User: The target is small ribosomal subunit protein uS8 from Phocaeicola vulgatus: MTDPIADYLTRLRNAISAKHRVVEVPASNLKKEITKILFDKGYILNYKFVEDGPQGTIKVALKYDSVNKVNAIKKLIRVSTPGLRKYTGYKDMPRVINGLGIAIISTSKGVMTNKEAAELKIGGEVLCYVY

The starting antibody Fv is: VH: EVQLVESGGGLVQPGRSLRLSCAASGFDIDDVDINWVRQAPGKGLEWVSGISGELRSESYADSVQGRFTISRDNGKNSLYLQMNSLRAEDTALYFCAKTTNKPGFPFAMDVWGQGTMVTVSS VL: QSELTQPRSVSGSPGQSVTISCTGSSSNIGAGNLVHWYQQHPGKAPKLLISGNSPASSGVPDRFSGSKSGNTASLTISGLQAEDEADYYCQSKERKKDTWVFGTGTDVTVL

Predicted structure:
Amino acid sequence: MTDPIADYLTRLRNAISAKHRVVEVPASNLKKEITKILFDKGYILNYKFVEDGPQGTIKVALKYDSVNKVNAIKKLIRVSTPGLRKYTGYKDMPRVINGLGIAIISTSKGVMTNKEAAELKIGGEVLCYVY
Amino acid sequence: EVQLVESGGGLVQPGRSLRLSCAASGFDIDDVDINWVRQAPGKGLEWVSGISGELRSESYADSVQGRFTISRDNGKNSLYLQMNSLRAEDTALYFCAKTTNKPGFPFAMDVWGQGTMVTVSS
Amino acid sequence: QSELTQPRSVSGSPGQSVTISCTGSSSNIGAGNLVHWYQQHPGKAPKLLISGNSPASSGVPDRFSGSKSGNTASLTISGLQAEDEADYYCQSKERKKDTWVFGTGTDVTVL
Repeated sequence: MTDPIADYLTRLRNAISAKHRVVEVPASNLKKEITKILFDKGYILNYKFVEDGPQGTIKVALKYDSVNKVNAIKKLIRVSTPGLRKYTGYKDMPRVINGLGIAIISTSKGVMTNKEAAELKIGGEVLCYVY
Repeated sequence: EVQLVESGGGLVQPGRSLRLSCAASGFDIDDVDINWVRQAPGKGLEWVSGISGELRSESYADSVQGRFTISRDNGKNSLYLQMNSLRAEDTALYFCAKTTNKPGFPFAMDVWGQGTMVTVSS
Repeated sequence: QSELTQPRSVSGSPGQSVTISCTGSSSNIGAGNLVHWYQQHPGKAPKLLISGNSPASSGVPDRFSGSKSGNTASLTISGLQAEDEADYYCQSKERKKDTWVFGTGTDVTVL
């Protein structure tokens, strides 16, 4: 597996397209941090980290609107990849859908949103966009 | 209309059991997490238990761990709380509450039922 | 079993500002977890007022605002009105145990 973050995002996209309720993926610290942000920003319903071996598992409960049954996630876009890393300074933070979405940034202070990184005046590696 | 209605409360002796029900309407309980929250007379709110059916995950407050079991029946769109080995300190008004499932809103308890009263007394 | 500590009561005159503190620990508020606020009028179920950093709905008056710093969150009611007389509870999640914790509750009185 050469890009575990891309794999995670692909599994989420596929589960949403199939209207699944739960997604299970192999855990990693970076995936866990991404998952926490998705939860805090209201893109997923809930999550659980299961310590079921050396790697562990992330279980994600997907969030569907109670009326139209549309998933809370419209797009998941992988940005920085092992083959082509993408970085940004705090002054050049991307705006995702005019501020209606988020960019998830890996910084020296941890994994956070583009807004949080800008407030701390730090840059980092742009992992993905979510909207 | 989105609604939660609790039932099954009553007077019960210490050491006995009681099963509470929470009937949901206007939404599918599969789309949200649901919690039991209790309030002793004249006291504050205490979270009791929560469930995510999709994650096969149930959680409990330390005060009820091992005595209470939360469950749901998707076919009946209902949530249950099995309360065993009841104690006087379990006396409270028991609410069920659902988490918000609106895109972009944090995980919080946005719709509550009216509550069902449980009294544990000799 | 953990709880968030709130003052038992606060009071203010109409038009004044009151602030309700909610003090937790490094395992909940201090860990950066969101804080939610509920309003409960007598004989009624709690109502979600503040969800994380934002009003829970457009129906929440803008005189209600939330903030947090370190282990402490605050709810501020600016321009206190008679209808604000109620009990108020903060709430946060204990992530390591996957449990919720409510504050001890604050009775707001409008003089």

Where do they meet?

Reply: The site spans helix residues Phe39 to Lys41, strand residues including Val22, Asn46, Tyr47 and Ala61, and loops bearing Arg21, Lys63 and Lys69. Target residues have no prefix, H: and L: mark the antibody's heavy and light chains, and numbering is sequential along each. All structures and binding changes here are predicted, not measured.

User: What do H:Phe27 to Arg, H:Leu55 to Met and H:Pro103 to Met together do to affinity?

Reply: They sharply reduce predicted affinity. In the baseline, meaning the best design so far, H:Phe27 in CDR-H1 grazes Ser66, H:Leu55 in CDR-H2 nestles against Asn46, Tyr47, Lys59, Val60 and Ala61, and H:Pro103 in CDR-H3 rests on Ala72. The candidate cannot be placed reliably, so its new contacts are unknown.

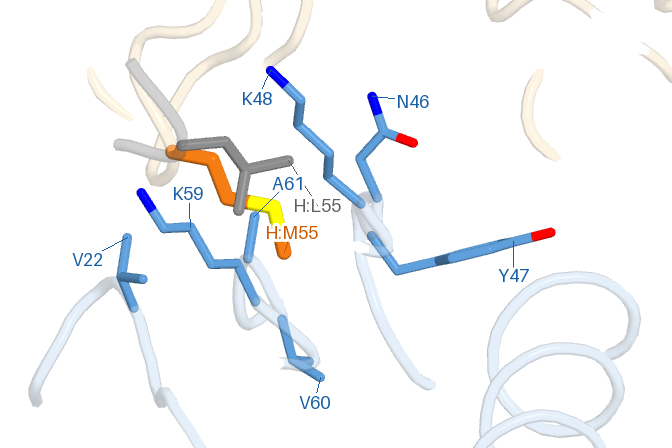
H:Leu55 to Met, overlaid on the baseline pose, with the old side chain gray, the new orange, and target residues including Asn46 and Tyr47 blue. Each close-up shows one of several predicted models, with close polar atoms joined by dashes; the text counts only contacts that most of the models share.

User: Would a candidate with H:Asp31 to Glu, H:Gly104 to Ala and L:Leu34 to Lys lose grip?

Reply: Yes, its modelled grip loosens greatly. H:Asp31 in CDR-H1 forms salt bridges with Arg21 and Lys69, H:Gly104 shares a backbone hydrogen bond with Gly42, and L:Leu34 in CDR-L1 brushes Asp40. Added length or bulk may upset that geometry, but no dependable structure confirms it.

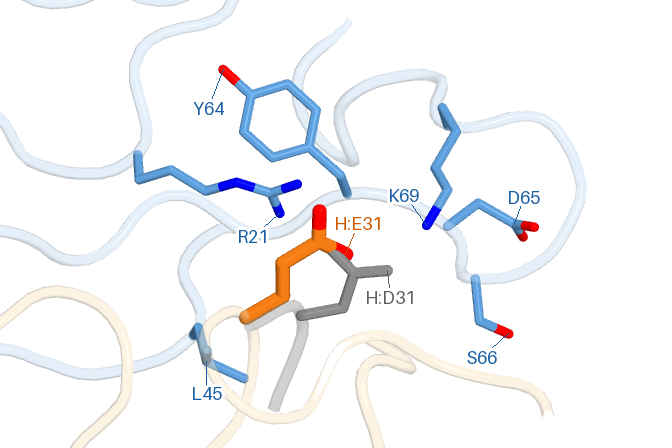
H:Asp31 to Glu, overlaid near Arg21 and Lys69.

User: Do H:Ser57 to Ala, H:Gly104 to Glu and L:Arg95 to Glu give tighter binding than the baseline?

Reply: No, predicted binding is far weaker. H:Ser57 only skims Lys48, but L:Arg95 in CDR-L3 lies against Phe39, hydrogen-bonds to Tyr47 and pairs with Asp40. Glutamate there could repel Asp40, though losing the flexible H:Gly104 may also matter.

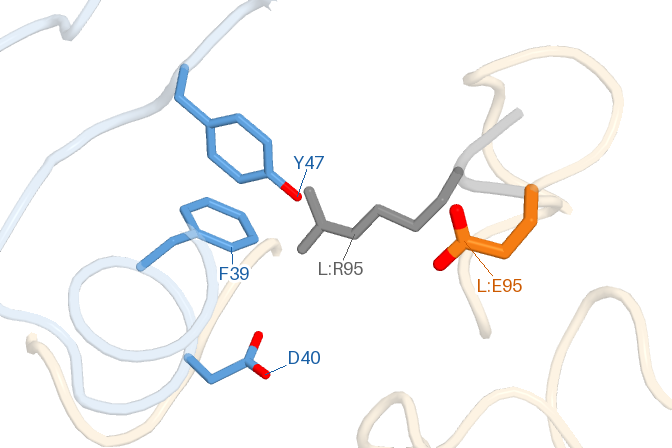
L:Arg95 to Glu, overlaid near Phe39, Asp40 and Tyr47.

User: How do H:Glu54 to Gln, H:Lys102 to Gln and L:Lys93 to Leu affect affinity?

Reply: Computed affinity falls steeply. Beforehand, H:Glu54 leans on Arg21 and Val22, the H:Lys102 backbone bonds to Lys63, and L:Lys93 just reaches Asn46. Three charges vanish together, so their effects cannot be separated.

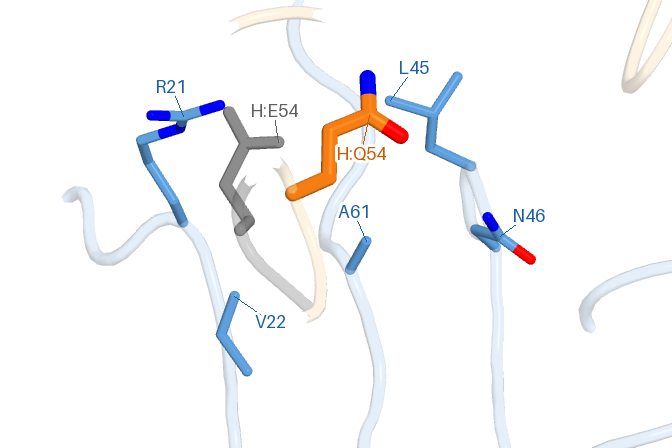
H:Glu54 to Gln beside Arg21 and Val22.

User: Would H:Leu55 to Pro alone loosen the grip?

Reply: Yes, the predicted loss is large, and no clear pose remains. Proline probably cannot cover the strand surface from Asn46 to Ala61 as leucine does, and its ring may distort CDR-H2.

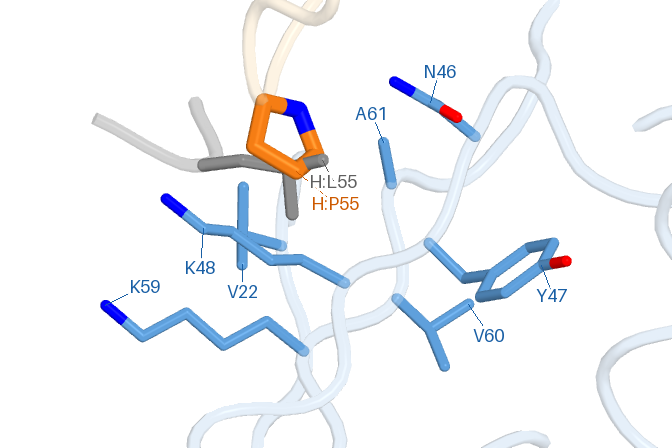
H:Leu55 to Pro beside Asn46, Tyr47 and Ala61.

User: Does the H:Lys102 to Glu candidate bind more tightly?

Reply: No, it is expected to bind much more weakly. This CDR-H3 lysine bonds to Lys63 through its backbone, which glutamate could also do, so the contacts do not explain the loss.

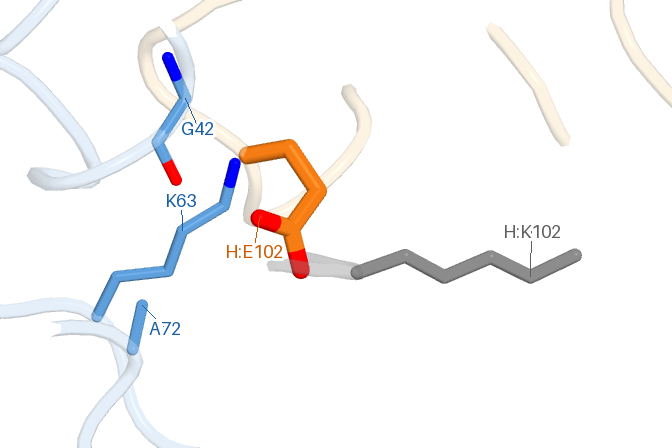
H:Lys102 to Glu, overlaid near Gly42, Lys63 and Ala72.

User: What happens to affinity with H:Val32 to Thr, H:Ser52 to Met and H:Phe105 to Gln?

Reply: It drops in the prediction. H:Val32 and H:Ser52 lightly touch Leu45 and Asn46 respectively, while the H:Phe105 backbone bonds to Lys63. Methionine might crowd Asn46, but the new arrangement is uncertain.

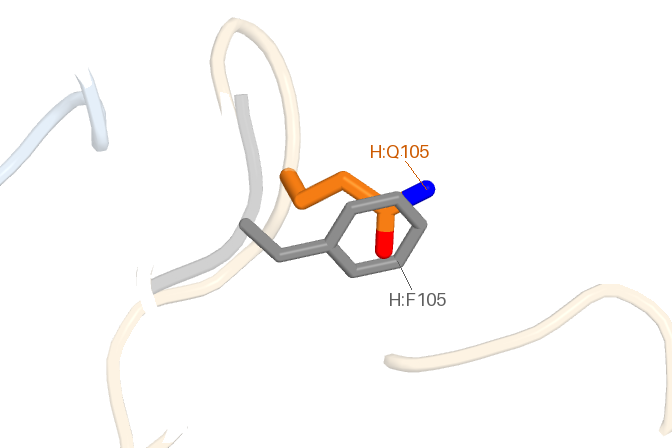
H:Phe105 to Gln, with no target residue close enough to draw.

User: Would H:Leu55 to Phe cost grip?

Reply: Yes, modelled grip loosens, though less than with proline. The ring's placement is unresolved, but it plausibly keeps leucine's hydrophobic character while fitting the strand surface less well.

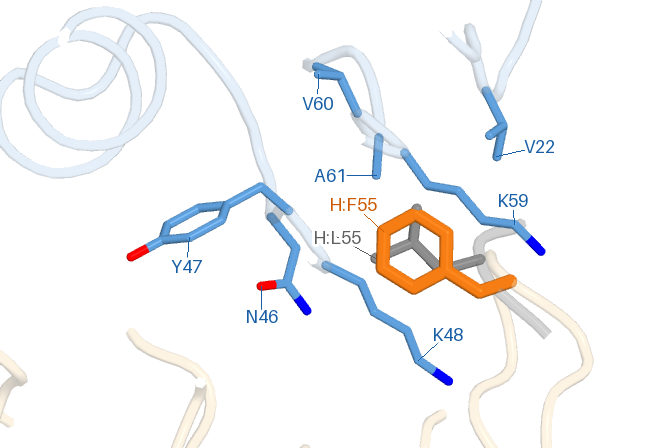
H:Leu55 to Phe beside Tyr47, Lys59 and Ala61.

User: Is binding tighter with H:Ser57 to Thr, H:Phe105 to Trp and H:Phe107 to Asp?

Reply: No, computed binding is weaker. H:Phe107 in CDR-H3 sits against Phe39, an aromatic neighbor unlikely to suit aspartate. The other substitutions could also disturb the light touch on Lys48 and the backbone bond to Lys63.

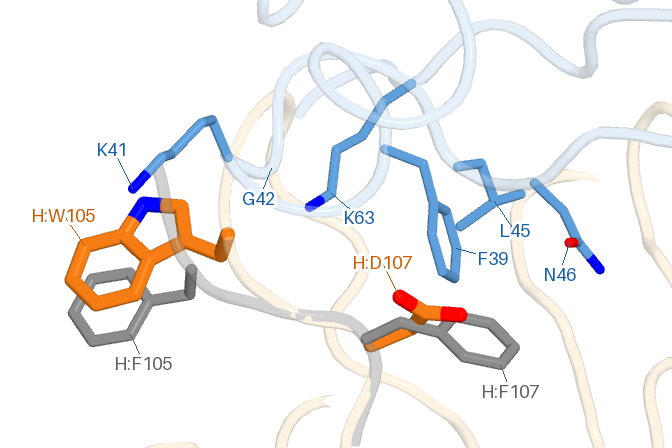
H:Phe107 to Asp and H:Phe105 to Trp, overlaid near Phe39 and Lys63.

User: What do H:Asp31 to Glu, H:Ser52 to Glu and H:Thr100 to Ala do to affinity?

Reply: They greatly lower predicted affinity, leaving no trustworthy pose. H:Thr100 in CDR-H3 makes only glancing contact with Leu45 and Lys63. Longer side chains may misalign the H:Asp31 salt bridges or crowd Asn46, but neither effect is isolated.

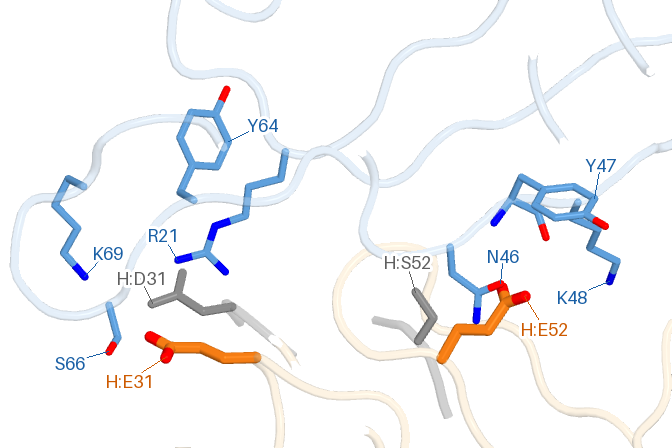
H:Asp31 to Glu and H:Ser52 to Glu beside Arg21, Asn46 and Lys69.

User: Would H:Thr100 to Leu, H:Pro103 to Ser and H:Phe107 to Asp weaken the hold?

Reply: Yes, the modelled hold is far weaker. All three lie in CDR-H3, where polar replacements may sacrifice the nonpolar contacts with Ala72 and Phe39, while leucine adds bulk near Leu45.

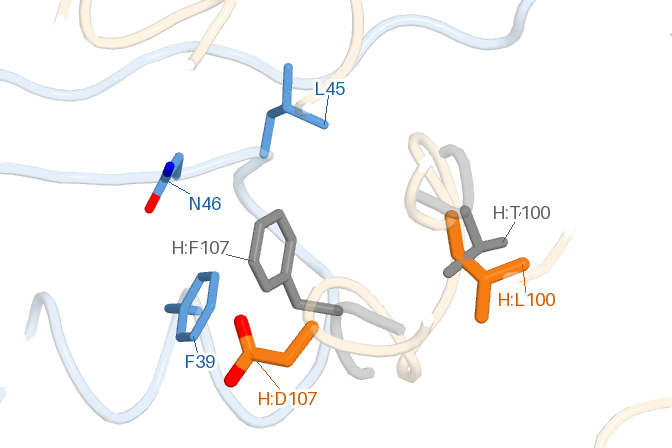
H:Phe107 to Asp and H:Thr100 to Leu, overlaid near Phe39 and Leu45.

User: Does H:Leu55 to Ser tighten binding?

Reply: No, expected binding is much weaker. Small, polar serine probably leaves leucine's patch uncovered. With the proline and phenylalanine results, this suggests that both shape and hydrophobicity count here.

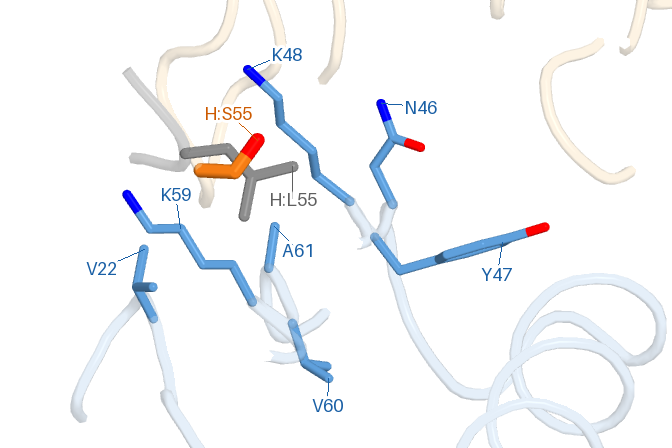
H:Leu55 to Ser, overlaid near Asn46, Tyr47 and Ala61.

User: What does H:Phe107 to Gly do to affinity?

Reply: It raises predicted affinity greatly, and this candidate becomes the baseline. Glycine gives up the Phe39 contact and has no lasting target partner. Elsewhere, H:Asp30 now meets Arg21, H:Leu55 reaches Val22 and H:Pro106 touches Asp40. H:Phe105 loses its bond to Lys63, and L:Arg95 loses its Phe39 contact and Tyr47 hydrogen bond. Removing the ring may relieve crowding and let neighboring residues settle.

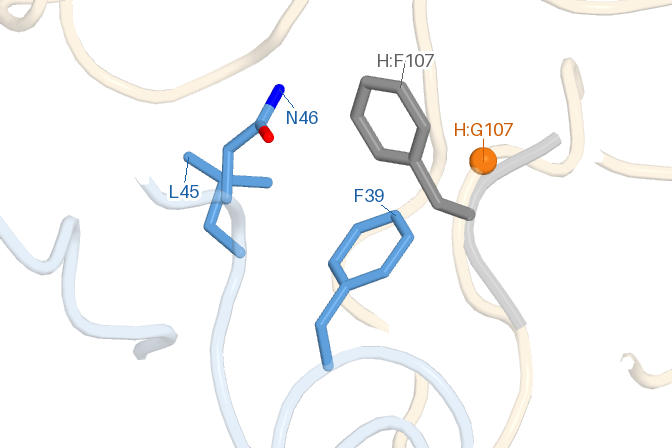
H:Phe107 to Gly beside Phe39, Leu45 and Asn46.

User: Would this baseline lose grip with H:Asp33 to Leu, H:Glu54 to Trp and H:Leu55 to Glu?

Reply: Yes, computed grip loosens severely, with no reliable placement. Leucine's side chain cannot reproduce the H:Asp33 hydrogen bond to Asn46, tryptophan adds bulk by Arg21 and Val22, and glutamate puts charge on the H:Leu55 patch. Any of these could contribute.

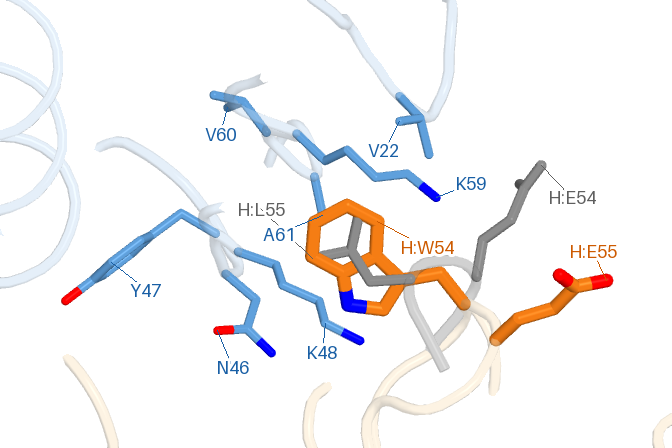
H:Glu54 to Trp and H:Leu55 to Glu beside Val22, Asn46 and Ala61.

User: Does the H:Pro103 to Asp candidate bind more tightly than the baseline?

Reply: No, its predicted binding is far weaker. Proline rests on Ala72 and restricts the CDR-H3 backbone, and the more flexible, charged aspartate probably serves neither role.

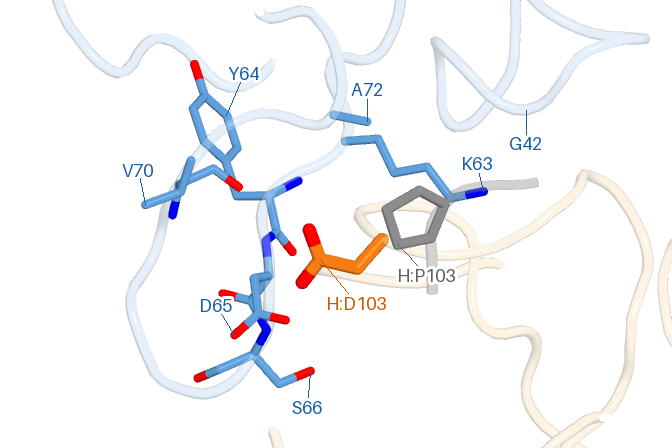
H:Pro103 to Asp, overlaid near Lys63, Asp65 and Ala72.

User: How does affinity respond to H:Glu58 to Ile, H:Gly107 to Phe and L:Trp100 to Leu?

Reply: Modelled affinity rises, and all three carry forward into the baseline. The restored H:Phe107 lies against Phe39 and Asp40, while L:Leu100 in CDR-L3 gives up tryptophan's contact with Phe39. Neither H:Glu58 nor H:Ile58 in CDR-H2 steadily touches the target.

The pose also shifts. H:Ser52 and the H:Glu54 backbone gain hydrogen bonds to Asn46, and H:Glu54 reaches Leu45. H:Asp33 loses its bond to Asn46, and Arg21 loses a salt bridge with H:Asp28 and packing with H:Asp30. Perhaps the space near Phe39 suits one large aromatic residue better than two, though no substitution is tested alone here.

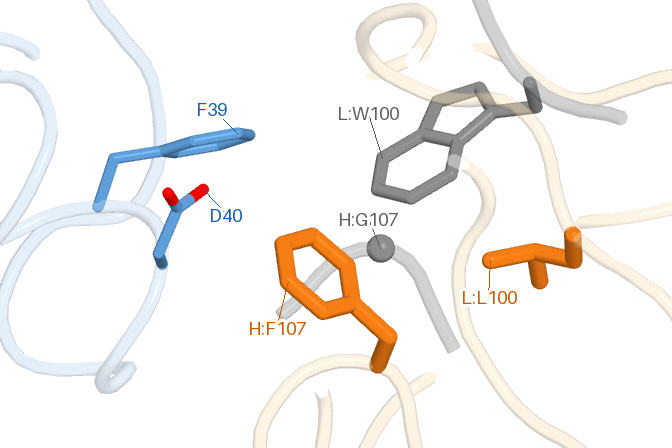
H:Gly107 to Phe and L:Trp100 to Leu beside Phe39 and Asp40.

User: Would H:Pro106 to Arg loosen the grip?

Reply: Yes, predicted grip loosens greatly. This CDR-H3 proline now sits against Lys41. Arginine's position is uncertain, but it would plausibly bring like charges together and remove a restraint on the loop.

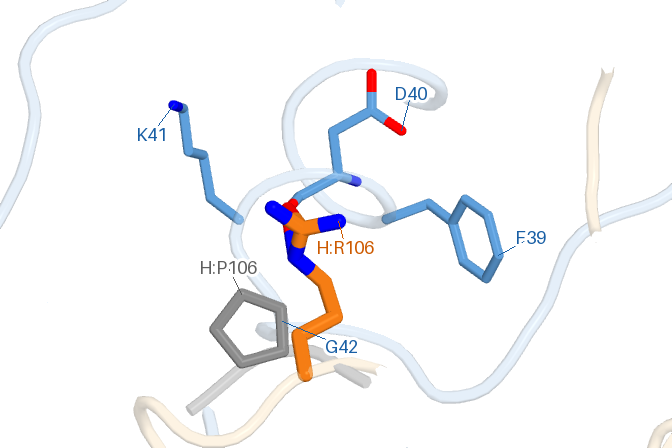
H:Pro106 to Arg beside Asp40, Lys41 and Gly42.

User: Which candidate ranks highest overall?

Reply: The one differing from the start by H:Glu58 to Ile and L:Trp100 to Leu: VH: EVQLVESGGGLVQPGRSLRLSCAASGFDIDDVDINWVRQAPGKGLEWVSGISGELRSISYADSVQGRFTISRDNGKNSLYLQMNSLRAEDTALYFCAKTTNKPGFPFAMDVWGQGTMVTVSS VL: QSELTQPRSVSGSPGQSVTISCTGSSSNIGAGNLVHWYQQHPGKAPKLLISGNSPASSGVPDRFSGSKSGNTASLTISGLQAEDEADYYCQSKERKKDTLVFGTGTDVTVL

It is predicted to bind far better than the start, with moderate confidence in its interface.

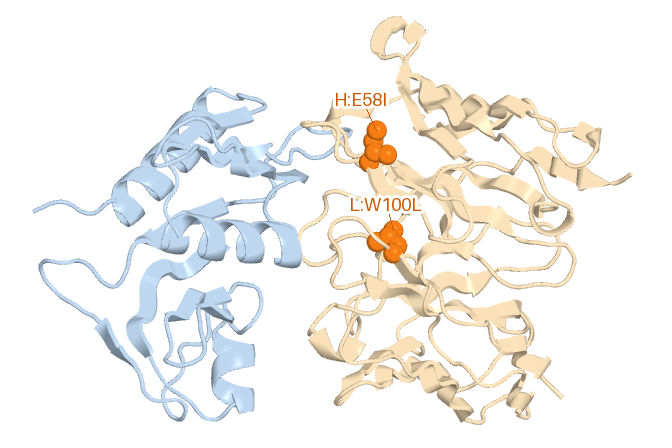
The final complex, with the target pale blue, the binder pale orange, and side chains differing from the start as orange spheres.

User: What does this target want from a binder?

Reply: The predictions favor a branched hydrophobic side chain, H:Leu55, on the strand surface around Val22, Tyr47 and Ala61. In the top design, acidic H:Asp31 and H:Glu54 pair with Arg21, the former also with Lys69. Small, polar H:Ser52 and H:Ser57 hydrogen-bond to Asn46, and H:Asn101 to the Tyr64 backbone. H:Phe107, L:Lys93 and L:Lys97 cover Phe39, with L:Lys93 also pairing with Asp40.

The predictions also favor keeping H:Lys102, H:Pro103 and H:Pro106. They disfavor acids at the first two, arginine at the third, and proline, serine or phenylalanine in place of H:Leu55. More tentatively, they argue against combining bulky H:Phe107 and L:Trp100 beside Phe39.